# Fitting an antibody to ribosomal protein L29

How does an antibody grip a surface where charged side chains crowd around scattered hydrophobic ones? Burying a charge is costly unless a polar partner replaces the water it loses. That is the problem at this largely helical site on 50S ribosomal protein L29 from Cytophagales.

Target sequence: MAFETKTKLKIEKRISELKTIQSDYFKTKKSERPSEGLDTAREELNRLKTILANSYRGRENSQEDTDFVNSTFA

Starting antibody Fv: VH: QVQLVESGGVVVQPGGSLRLSCAASGFALLFYYMHWVRQAPGKGLEWVSLIYSVGSIIHYSDSVKGRFTISRDNSKNSLYLQMNSLRTEDTALYYCAKNRAFSTSRSQSIAWGQGTLVTVSS VL: QSVLTQPPSASGTPGQRVTISCSGSSAKFVSRYINWYQHLPGTAPKLLIYSDGKRPSGVPDRFSGSKSGTSASLAISGLQSEDEADYYCAAYLFNGREVFGGGTKLTVL

This is the structural model for those sequences.
């Protein structure tokens, strides 16, 4: 399944956002950092990178990942 | 001491414009996607808009799309709602709400402000 | 516009257990998480229950949430006069948007 160009661009923007946030996390005063930590941000970043890599290489993404993309970025 | 304080609500005429502000304290706004939610007199809560941490994703309800613009200034720890082409049905108490950090997979409005009242009447 | 249906009102006496229902009409309701908010007019809304049944820190355990099929419930045991408020269920879309139910006004008799 191929995602539309605008959907891929939104995924790329989200990846860039997640990288910026992870960098800024350690620059932020400890008392003002999210109590959730960075685990969820890292997991979402890795998931999105895999989704894009599959798309660029013509590999199918799982139905679960396709549904995630369509509900979040479409 | 997480706190959200909305401001800018006033009486305006239909067709007018208004900018709401939401000042955050006790946390760094950068890490959170933020919402505006409103409540018209005698009605329930209605989601209005959301914006991701640096504005990578923005969504609007159909009732305000094309008329309202959400924005944020993370260096000022502030969220904004620019409201144009106001209609009488936009009359409501407007809340900003802090959601979970980073992820959309578990949306929840963790903290809310007290609201700012917008009245659109002729 | 609301895809979530709540009764407009509910009532109980102090000490009783009251439930407030929230039903969806979509097959996708099963895959969505349901949050509950308490709203005392003149104050900020408060997150009461998230992810179908989890309580944030500081919310008493007499508040509980559950979900089965296309229906969710908020239960309040040991009802107290300060529980008189409006209660909203919300389903979230995975893009971060929440869709609110119409709200239930709870009266403590």
């Amino acid at each position: 399944m191929a995602f539309e160009t605008k959907t891929k661009l939104k995924i790329e923007k989200r990846i860039s956002e997640l990288k910026t946030i992870q960098s800024d996390y350690f620059k932020t005063k400890k008392s003002e950092r999210p109590s959730e930590g960075l685990d969820t941000a890292r997991e979402e970043l890795n998931r999105l990178k895999t989704i894009l890599a599959n798309s660029y290489r013509g590999r199918e993404n799982s139905q679960e990942d396709t549904d995630f993309v369509n509900s979040t970025f479409a | 001491q997480v706190q959200l304080v909305e401001s800018g609500g006033v009486v305006v005429q239909p067709g007018g414009s208004l900018r709401l502000s939401c000042a955050a304290s006790g946390f760094a706004l950068l890490f959170y996607y933020m919402h505006w939610v409103r409540q018209a007199p005698g009605k329930g809560l209605e989601w209005v808009s959301l914006i991701y941490s640096v504005g990578s994703i923005i969504h609007y309800s159909d009732s305000v799309k094309g008329r309202f613009t959400i924005s944020r200034d993370n260096s000022k720890n502030s969220l904004y709602l620019q409201m144009n082409s106001l209609r009488t049905e936009d009359t409501a108490l407007y809340y900003c709400a802090k959601n979970r950090a980073f992820s959309t997979s578990r949306s929840q409005s963790i903290a809310w402000g007290q609201g700012t009242l917008v009245t659109v009447s002729s | 516009q609301s895809v979530l249906t709540q009764p407009p009102s509910a009532s109980g006496t102090p000490g009783q257990r009251v439930t407030i229902s929230c039903s969806g009409s979509s097959a996708k309701f099963v895959s969505r998480y349901i949050n509950w908010y308490q709203h005392l007019p003149g104050t900020a809304p408060k997150l009461l229950i998230y992810s179908d049944g989890k309580r944030p820190s500081g919310v008493p355990d007499r508040f509980s949430g559950s979900k089965s099929g296309t229906s969710a419930s908020l239960a309040i045991s040991g009802l107290q006069s300060e529980d008189e408020a409006d209660y909203y269920c919300a389903a979230y879309l995975f893009n971060g948007r929440e869709v609110f139910g119409g709200g239930t006004k709870l009266t403590v008799l």

All structures and outcomes here come from computer prediction, not from an assay. Numbering runs sequentially along each chain. Binder residues are marked VH or VL, and unmarked residues belong to the target. Each mutant is made from, and compared with, the current lead, initially the starting Fv.

## The heavy chain along the Arg14 and Ile21 helix

VH Phe31 lies against Ile21, Asp24, Tyr25, Thr28 and Pro34, while VH Ile110 has no steady contact. Is VH Phe31Thr with VH Ile110Arg a downgrade? Yes, a predicted downgrade, with no reliable pose. Threonine probably cannot cover the ring's broad patch, though the new arginine may share the blame.

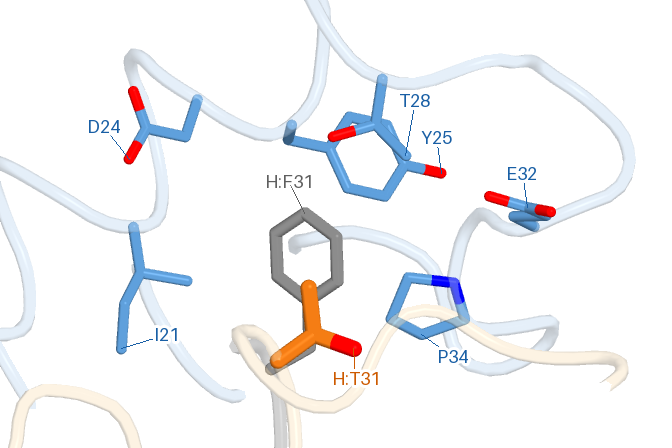
VH Phe31Thr overlaid on the earlier pose near Ile21, Tyr25 and Pro34, with the old side chain gray, the new orange and target residues blue. The close-ups each come from a single predicted structure, whose polar contacts are dashed; the text goes by what most predictions agree on, which may be fewer bonds.

VH Ser53 rests on Ile21. How would VH Ser53Gln alter engagement? It strengthens predicted engagement, and this mutant becomes the lead. Glutamine keeps Ile21 and hydrogen-bonds to Arg14, suggesting that its longer reach and neutral amide suit this mixed spot. VH Tyr33 also bonds to Arg14, and the backbones of VH Gly55 and VH Ser56 to Glu17, while VH Ala28 loses its backbone bond to Glu32.

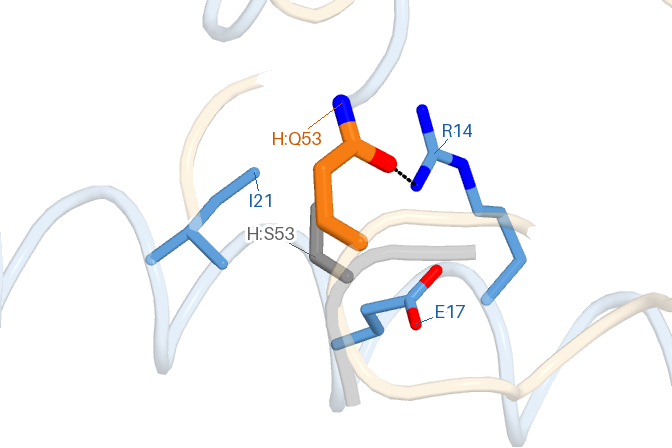
VH Ser53Gln with Arg14, Glu17 and Ile21.

VH Tyr32 grazes Pro34, and VH Gly55 has its backbone bond to Glu17. Does VH Tyr32Leu with VH Gly55Val bind more tightly or more loosely? Far more loosely, by prediction, and no dependable pose emerges. Branched valine may strain a loop shaped around glycine, but its effect is not isolated.

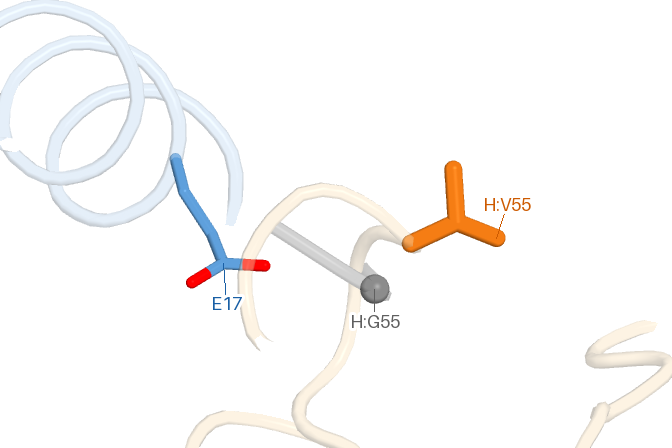
VH Gly55Val overlaid on the earlier pose beside Glu17.

VH Gln53 contacts Arg14 and Ile21, near VH Gly55 on Glu17. What's the verdict on VH Gln53Arg with VH Gly55Ala? Unfavorable: much weaker predicted binding, with an uncertain pose. Arginine could repel Arg14, and alanine could disturb the turn.

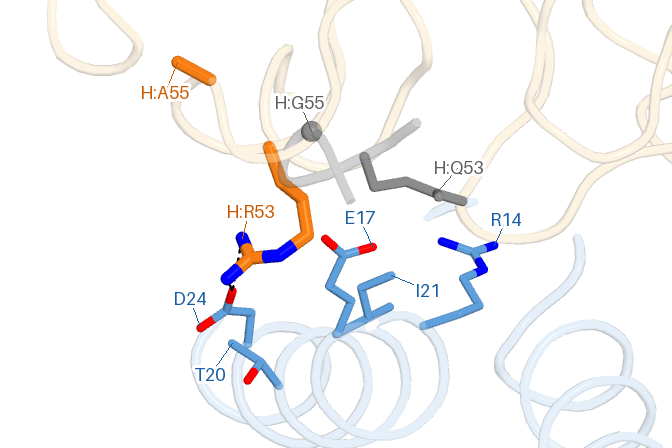
VH Gln53Arg and VH Gly55Ala with Arg14, Glu17 and Ile21.

## The CDR3 loops and their neighbors

VL Asn95 bonds to the Ser71 backbone and leans on Ser71 and Thr72. Should VL Asn95Val count as a downgrade? No, it is predicted to be a lateral move, so the lead stays. Valine touches Thr72 and bonds to Ser71 through its own backbone, so the amide seems dispensable.

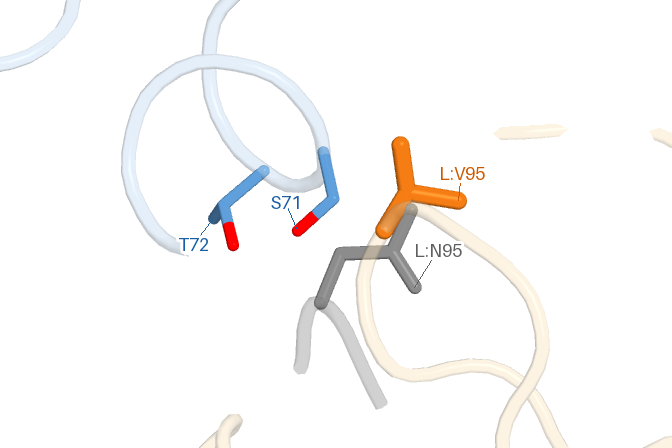
VL Asn95Val with Ser71 and Thr72.

What would VL Asn95Arg, replacing the same asparagine on Ser71 and Thr72, do to engagement? It leaves predicted engagement about level and is not kept. Arginine forms a salt bridge with Glu44 and touches Phe68 and Thr72. As with valine, VH contacts with Lys10 and Thr72 disappear while others form, so gains and losses may cancel.

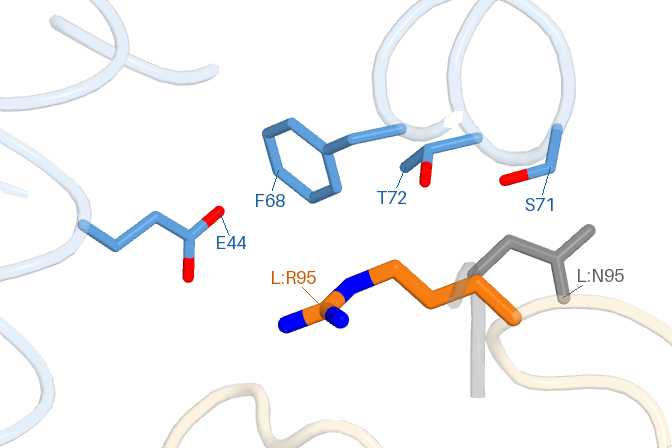
VL Asn95Arg with Glu44, Phe68, Ser71 and Thr72.

VH Ser103 brushes Thr40 and Glu44, and VL Gly96 has no stable partner. Is binding tighter or looser with VH Ser103Gly and VL Gly96Arg? Tighter in the model, and both changes enter the lead. Neither residue gains a contact. VH Phe102 picks up Thr40 but loses its backbone bond to Arg14, and the contacts do not explain the improvement.

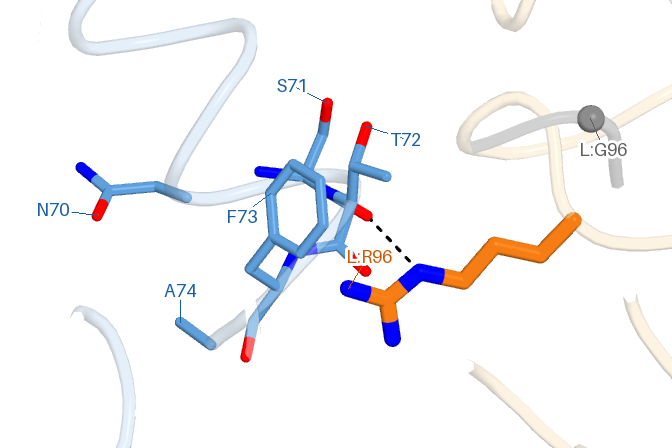
VL Gly96Arg near Ser71, Thr72 and Phe73.

VH Ala101 sits against Pro34, while VL Arg96 holds nothing steadily. What's the verdict on VH Ala101Met with VL Arg96Ile? Unfavorable: weaker predicted binding. Methionine finds no steady contact and isoleucine only skims Ser71. VH Phe102 leaves Pro34 and some backbone bonds to Glu17 vanish, perhaps because added bulk shifts the binder.

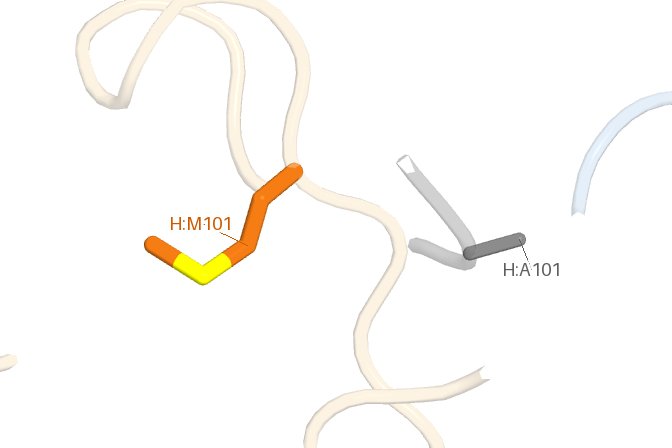
VH Ala101Met, with the old binder overlaid on the new pose and no target residue close enough to draw.

## The heavy-chain loops around Arg14 and Glu17

VH Gly55 bonds to Glu17 through its backbone, and VL Arg96 has no lasting contact. Is VH Gly55Tyr with VL Arg96Lys a downgrade? Yes, a large predicted one, without a trustworthy pose. Since lysine preserves the charge, a bulky ring in the turn is the likelier cause.

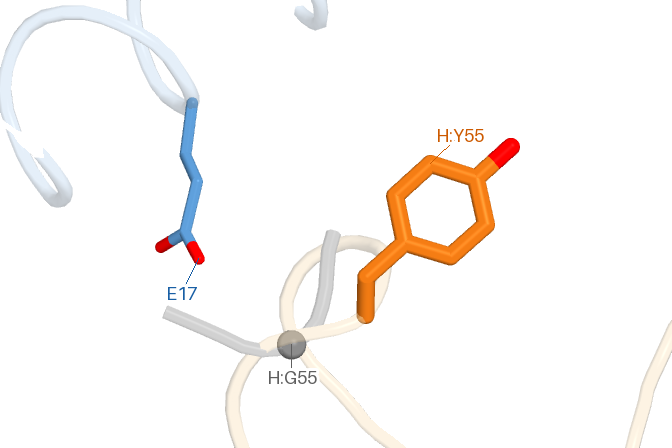
VH Gly55Tyr beside Glu17.

VH Ala28 lightly touches Thr28 and Glu32, and VH Tyr33 bonds to Arg14. How would VH Ala28Val with VH Tyr33His affect engagement? Predicted engagement is essentially unchanged, and the lead stands. Valine remains peripheral and histidine only grazes Arg14. A new salt bridge from VH Arg100 to Glu36 may offset the lost bond.

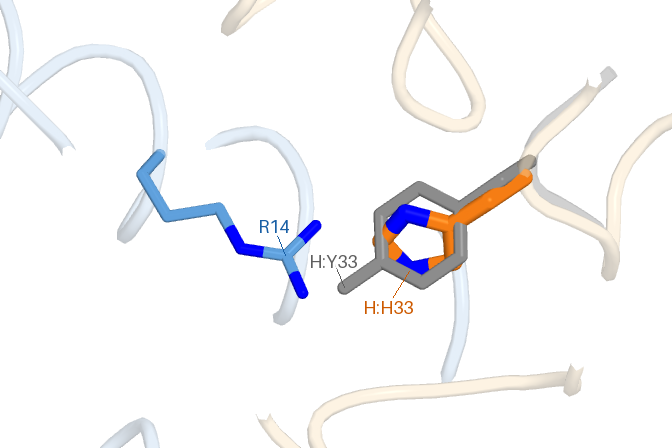
VH Tyr33His beside Arg14.

VH Tyr52 lies on Arg14. VH Ser56 touches Lys13 and bonds to Glu17 through both side chain and backbone. Does VH Tyr52His with VH Ser56Asp tighten or loosen binding? It loosens predicted binding greatly. Histidine merely brushes Glu17, aspartate has no steady contact, and VH Gly55 lets go of Glu17. Repulsion between the acids is a plausible cause.

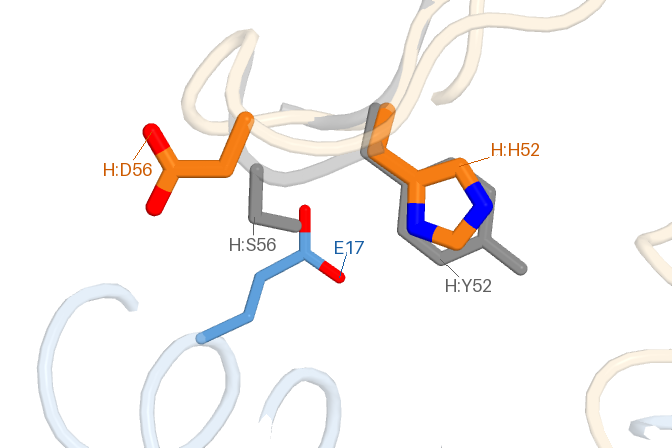
VH Ser56Asp and VH Tyr52His near Glu17, with the old binder overlaid on the new pose.

VH Leu30 rests on Asp24, and VH Ser56 on Lys13 and Glu17. What's the verdict on VH Leu30Phe with VH Ser56Asp? Unfavorable: binding is predicted to weaken. Phenylalanine adds Ile21 and aspartate forms a salt bridge with Arg14. However, that aspartate sits close to Glu17, which loses its bonds to the VH Val54 and VH Gly55 backbones. The like charges probably cost more than the bridge returns.

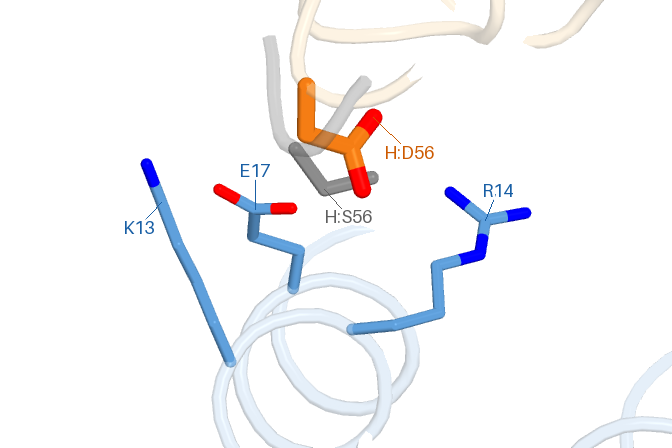
VH Ser56Asp with Lys13, Arg14 and Glu17.

VH Tyr52 and VH Gln53 both meet Arg14, and the glutamine also covers Ile21. Would VH Tyr52Val with VH Gln53His be a downgrade? Yes, a steep one in the model. Both replacements keep those contacts, yet VH Val54 and VH Gly55 lose their backbone bonds to Glu17. The new shapes may seat the loop differently.

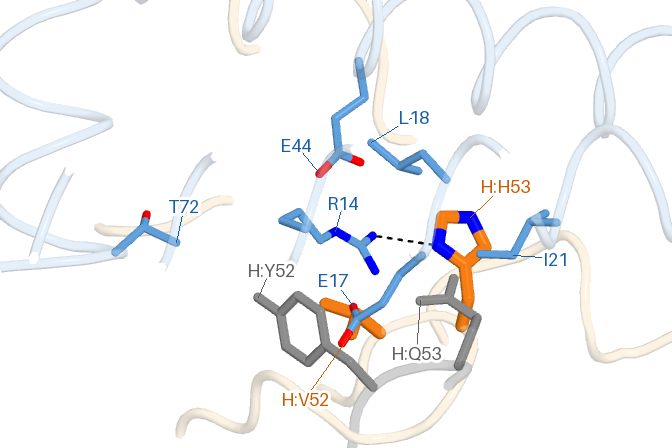
VH Gln53His and VH Tyr52Val with Arg14, Glu17 and Ile21.

## Across the face, from the Pro34 loop to Phe68

VH Phe31 spans the patch including Ile21, Tyr25 and Pro34, while VH Gly103 skims Thr40 and Glu44. What do VH Phe31Pro and VH Gly103Lys do to engagement? They sharply weaken predicted engagement, leaving no reliable pose. Losing the aromatic ring is again a suspect, though lysine could also crowd its loop.

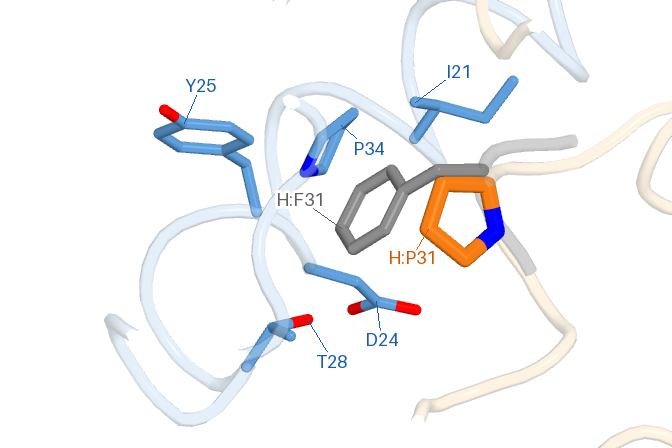
VH Phe31Pro with Ile21, Asp24, Tyr25, Thr28 and Pro34.

VH Tyr52 rests on Arg14, and VH Gly55 bonds to Glu17. Is VH Tyr52Asn with VH Gly55Ser tighter or looser? Neither: it is predicted to bind about as well, and is not kept. Asparagine grazes Arg14 and Glu17, serine has no steady contact, and backbone bonds to Glu17 are lost. A new bond from the VH Gly103 backbone to Glu44 may compensate. Neither old residue appears strictly required.

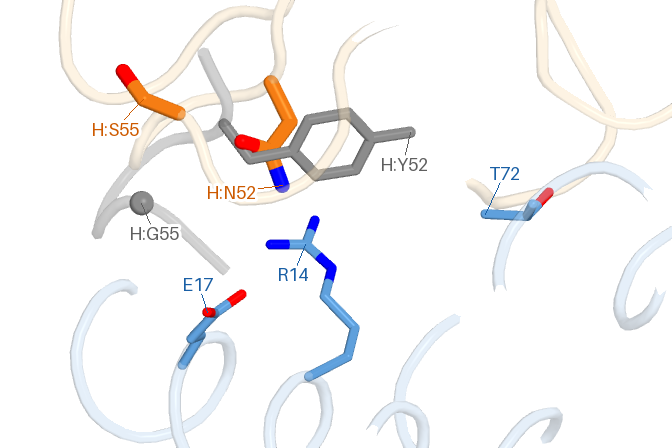
VH Tyr52Asn and VH Gly55Ser with Arg14, Glu17 and Thr72.

VH Ala28 has only glancing contact with Thr28 and Glu32, whereas VH Phe102 packs against Ile21, Pro34, Leu38, Thr40 and Ala41. What's the verdict on VH Ala28Pro with VH Phe102Thr? Favorable: stronger predicted binding, and a new lead. Proline settles on Glu32 while threonine just brushes Thr40. VH Arg100 gains Glu36, VH Thr104 gains Glu43 and VH Ile57 gains Arg14. Proline may stiffen its loop, or removing the ring may let its neighbors resettle.

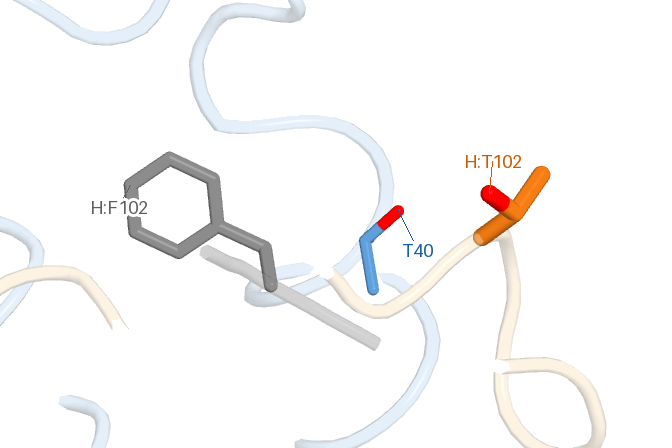
VH Phe102Thr near Thr40, with the old binder overlaid on the new pose.

VH Pro28 lies on Glu32, and VL Asn95 contacts Ser71 and Thr72. Is VH Pro28Gly with VL Asn95Arg a downgrade? Yes, a large predicted downgrade. Glycine hardly reaches Glu32, arginine makes only a backbone bond to Ser71, and VH Phe31 loses Asp24. Since this arginine was neutral in an earlier lead, suspicion falls on glycine's flexibility.

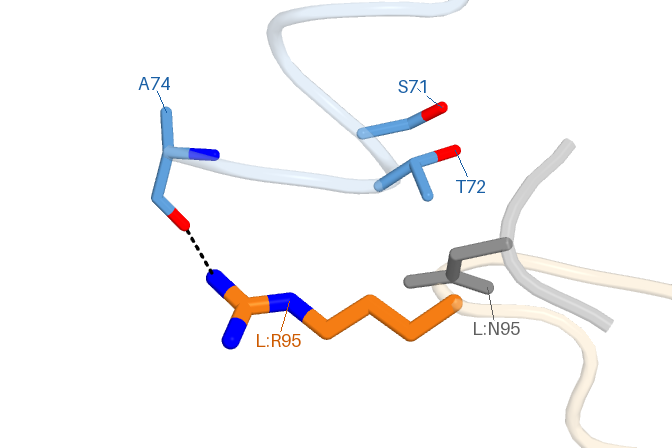
VL Asn95Arg with Ser71, Thr72 and Ala74.

VH Val54 touches Glu17 and bonds to it through the backbone, while VL Phe94 covers Asp67, Phe68 and Ser71. How would VH Val54Ala with VL Phe94Asn alter engagement? It strengthens predicted engagement, and both changes are kept. Alanine still touches Glu17 without the bond, and asparagine retains only Phe68. Less hydrophobic bulk beside acids might help, but the contacts offer no clear explanation.

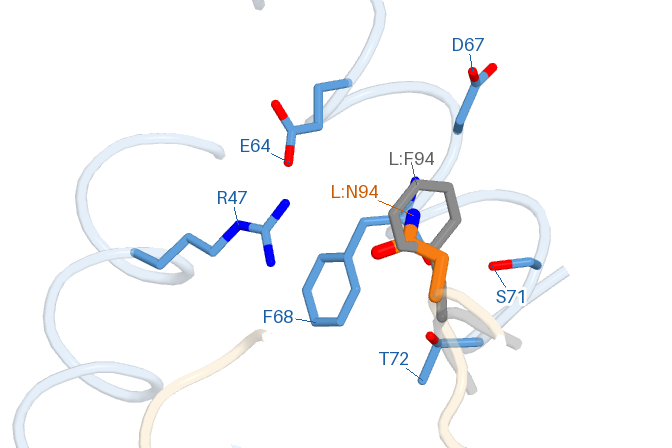
VL Phe94Asn with Asp67, Phe68 and Ser71.

## The assembled interface

This last mutant is the best overall, with a confidently modelled interface and far better predicted binding than the start. It carries Ala28Pro, Ser53Gln, Val54Ala, Phe102Thr and Ser103Gly in VH, and Phe94Asn and Gly96Arg in VL.

Final Fv: VH: QVQLVESGGVVVQPGGSLRLSCAASGFPLLFYYMHWVRQAPGKGLEWVSLIYQAGSIIHYSDSVKGRFTISRDNSKNSLYLQMNSLRTEDTALYYCAKNRATGTSRSQSIAWGQGTLVTVSS VL: QSVLTQPPSASGTPGQRVTISCSGSSAKFVSRYINWYQHLPGTAPKLLIYSDGKRPSGVPDRFSGSKSGTSASLAISGLQSEDEADYYCAAYLNNRREVFGGGTKLTVL

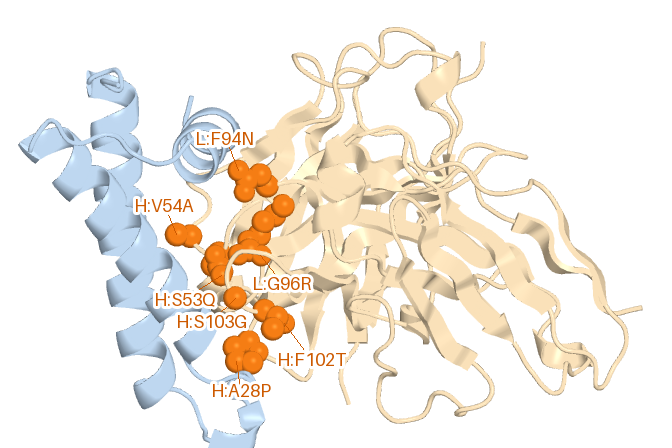
The final complex, with the target pale blue, the binder pale orange and side chains that differ from the start as orange spheres.

## What this target wants

The predictions favor an aromatic ring at VH 31 over Ile21, Tyr25 and Pro34, and neutral polar partners for the charged helix: VH Gln53 for Arg14 and VH Ser56 for Glu17. Only the glutamine's benefit is shown by a single change.

They also favor proline at VH 28 beside Glu32, small residues at VH 54, 102 and 103, and asparagine at VL 94 beside Phe68, with arginine retained at VL 96. Each of these arrives in a pair, so individual credit is uncertain. VH 101 and 103 hold Thr40 through their backbones, while VL 95 tolerates varied side chains when changed alone.

The predictions argue against an acid at VH 56, glycine at VH 28 and bulk at VH 55 or 101. Glycine is the safest choice at VH 55, though serine is tolerated in one pairing. On this mixed surface, an added salt bridge or a larger hydrophobic side chain does not by itself promise better predicted binding.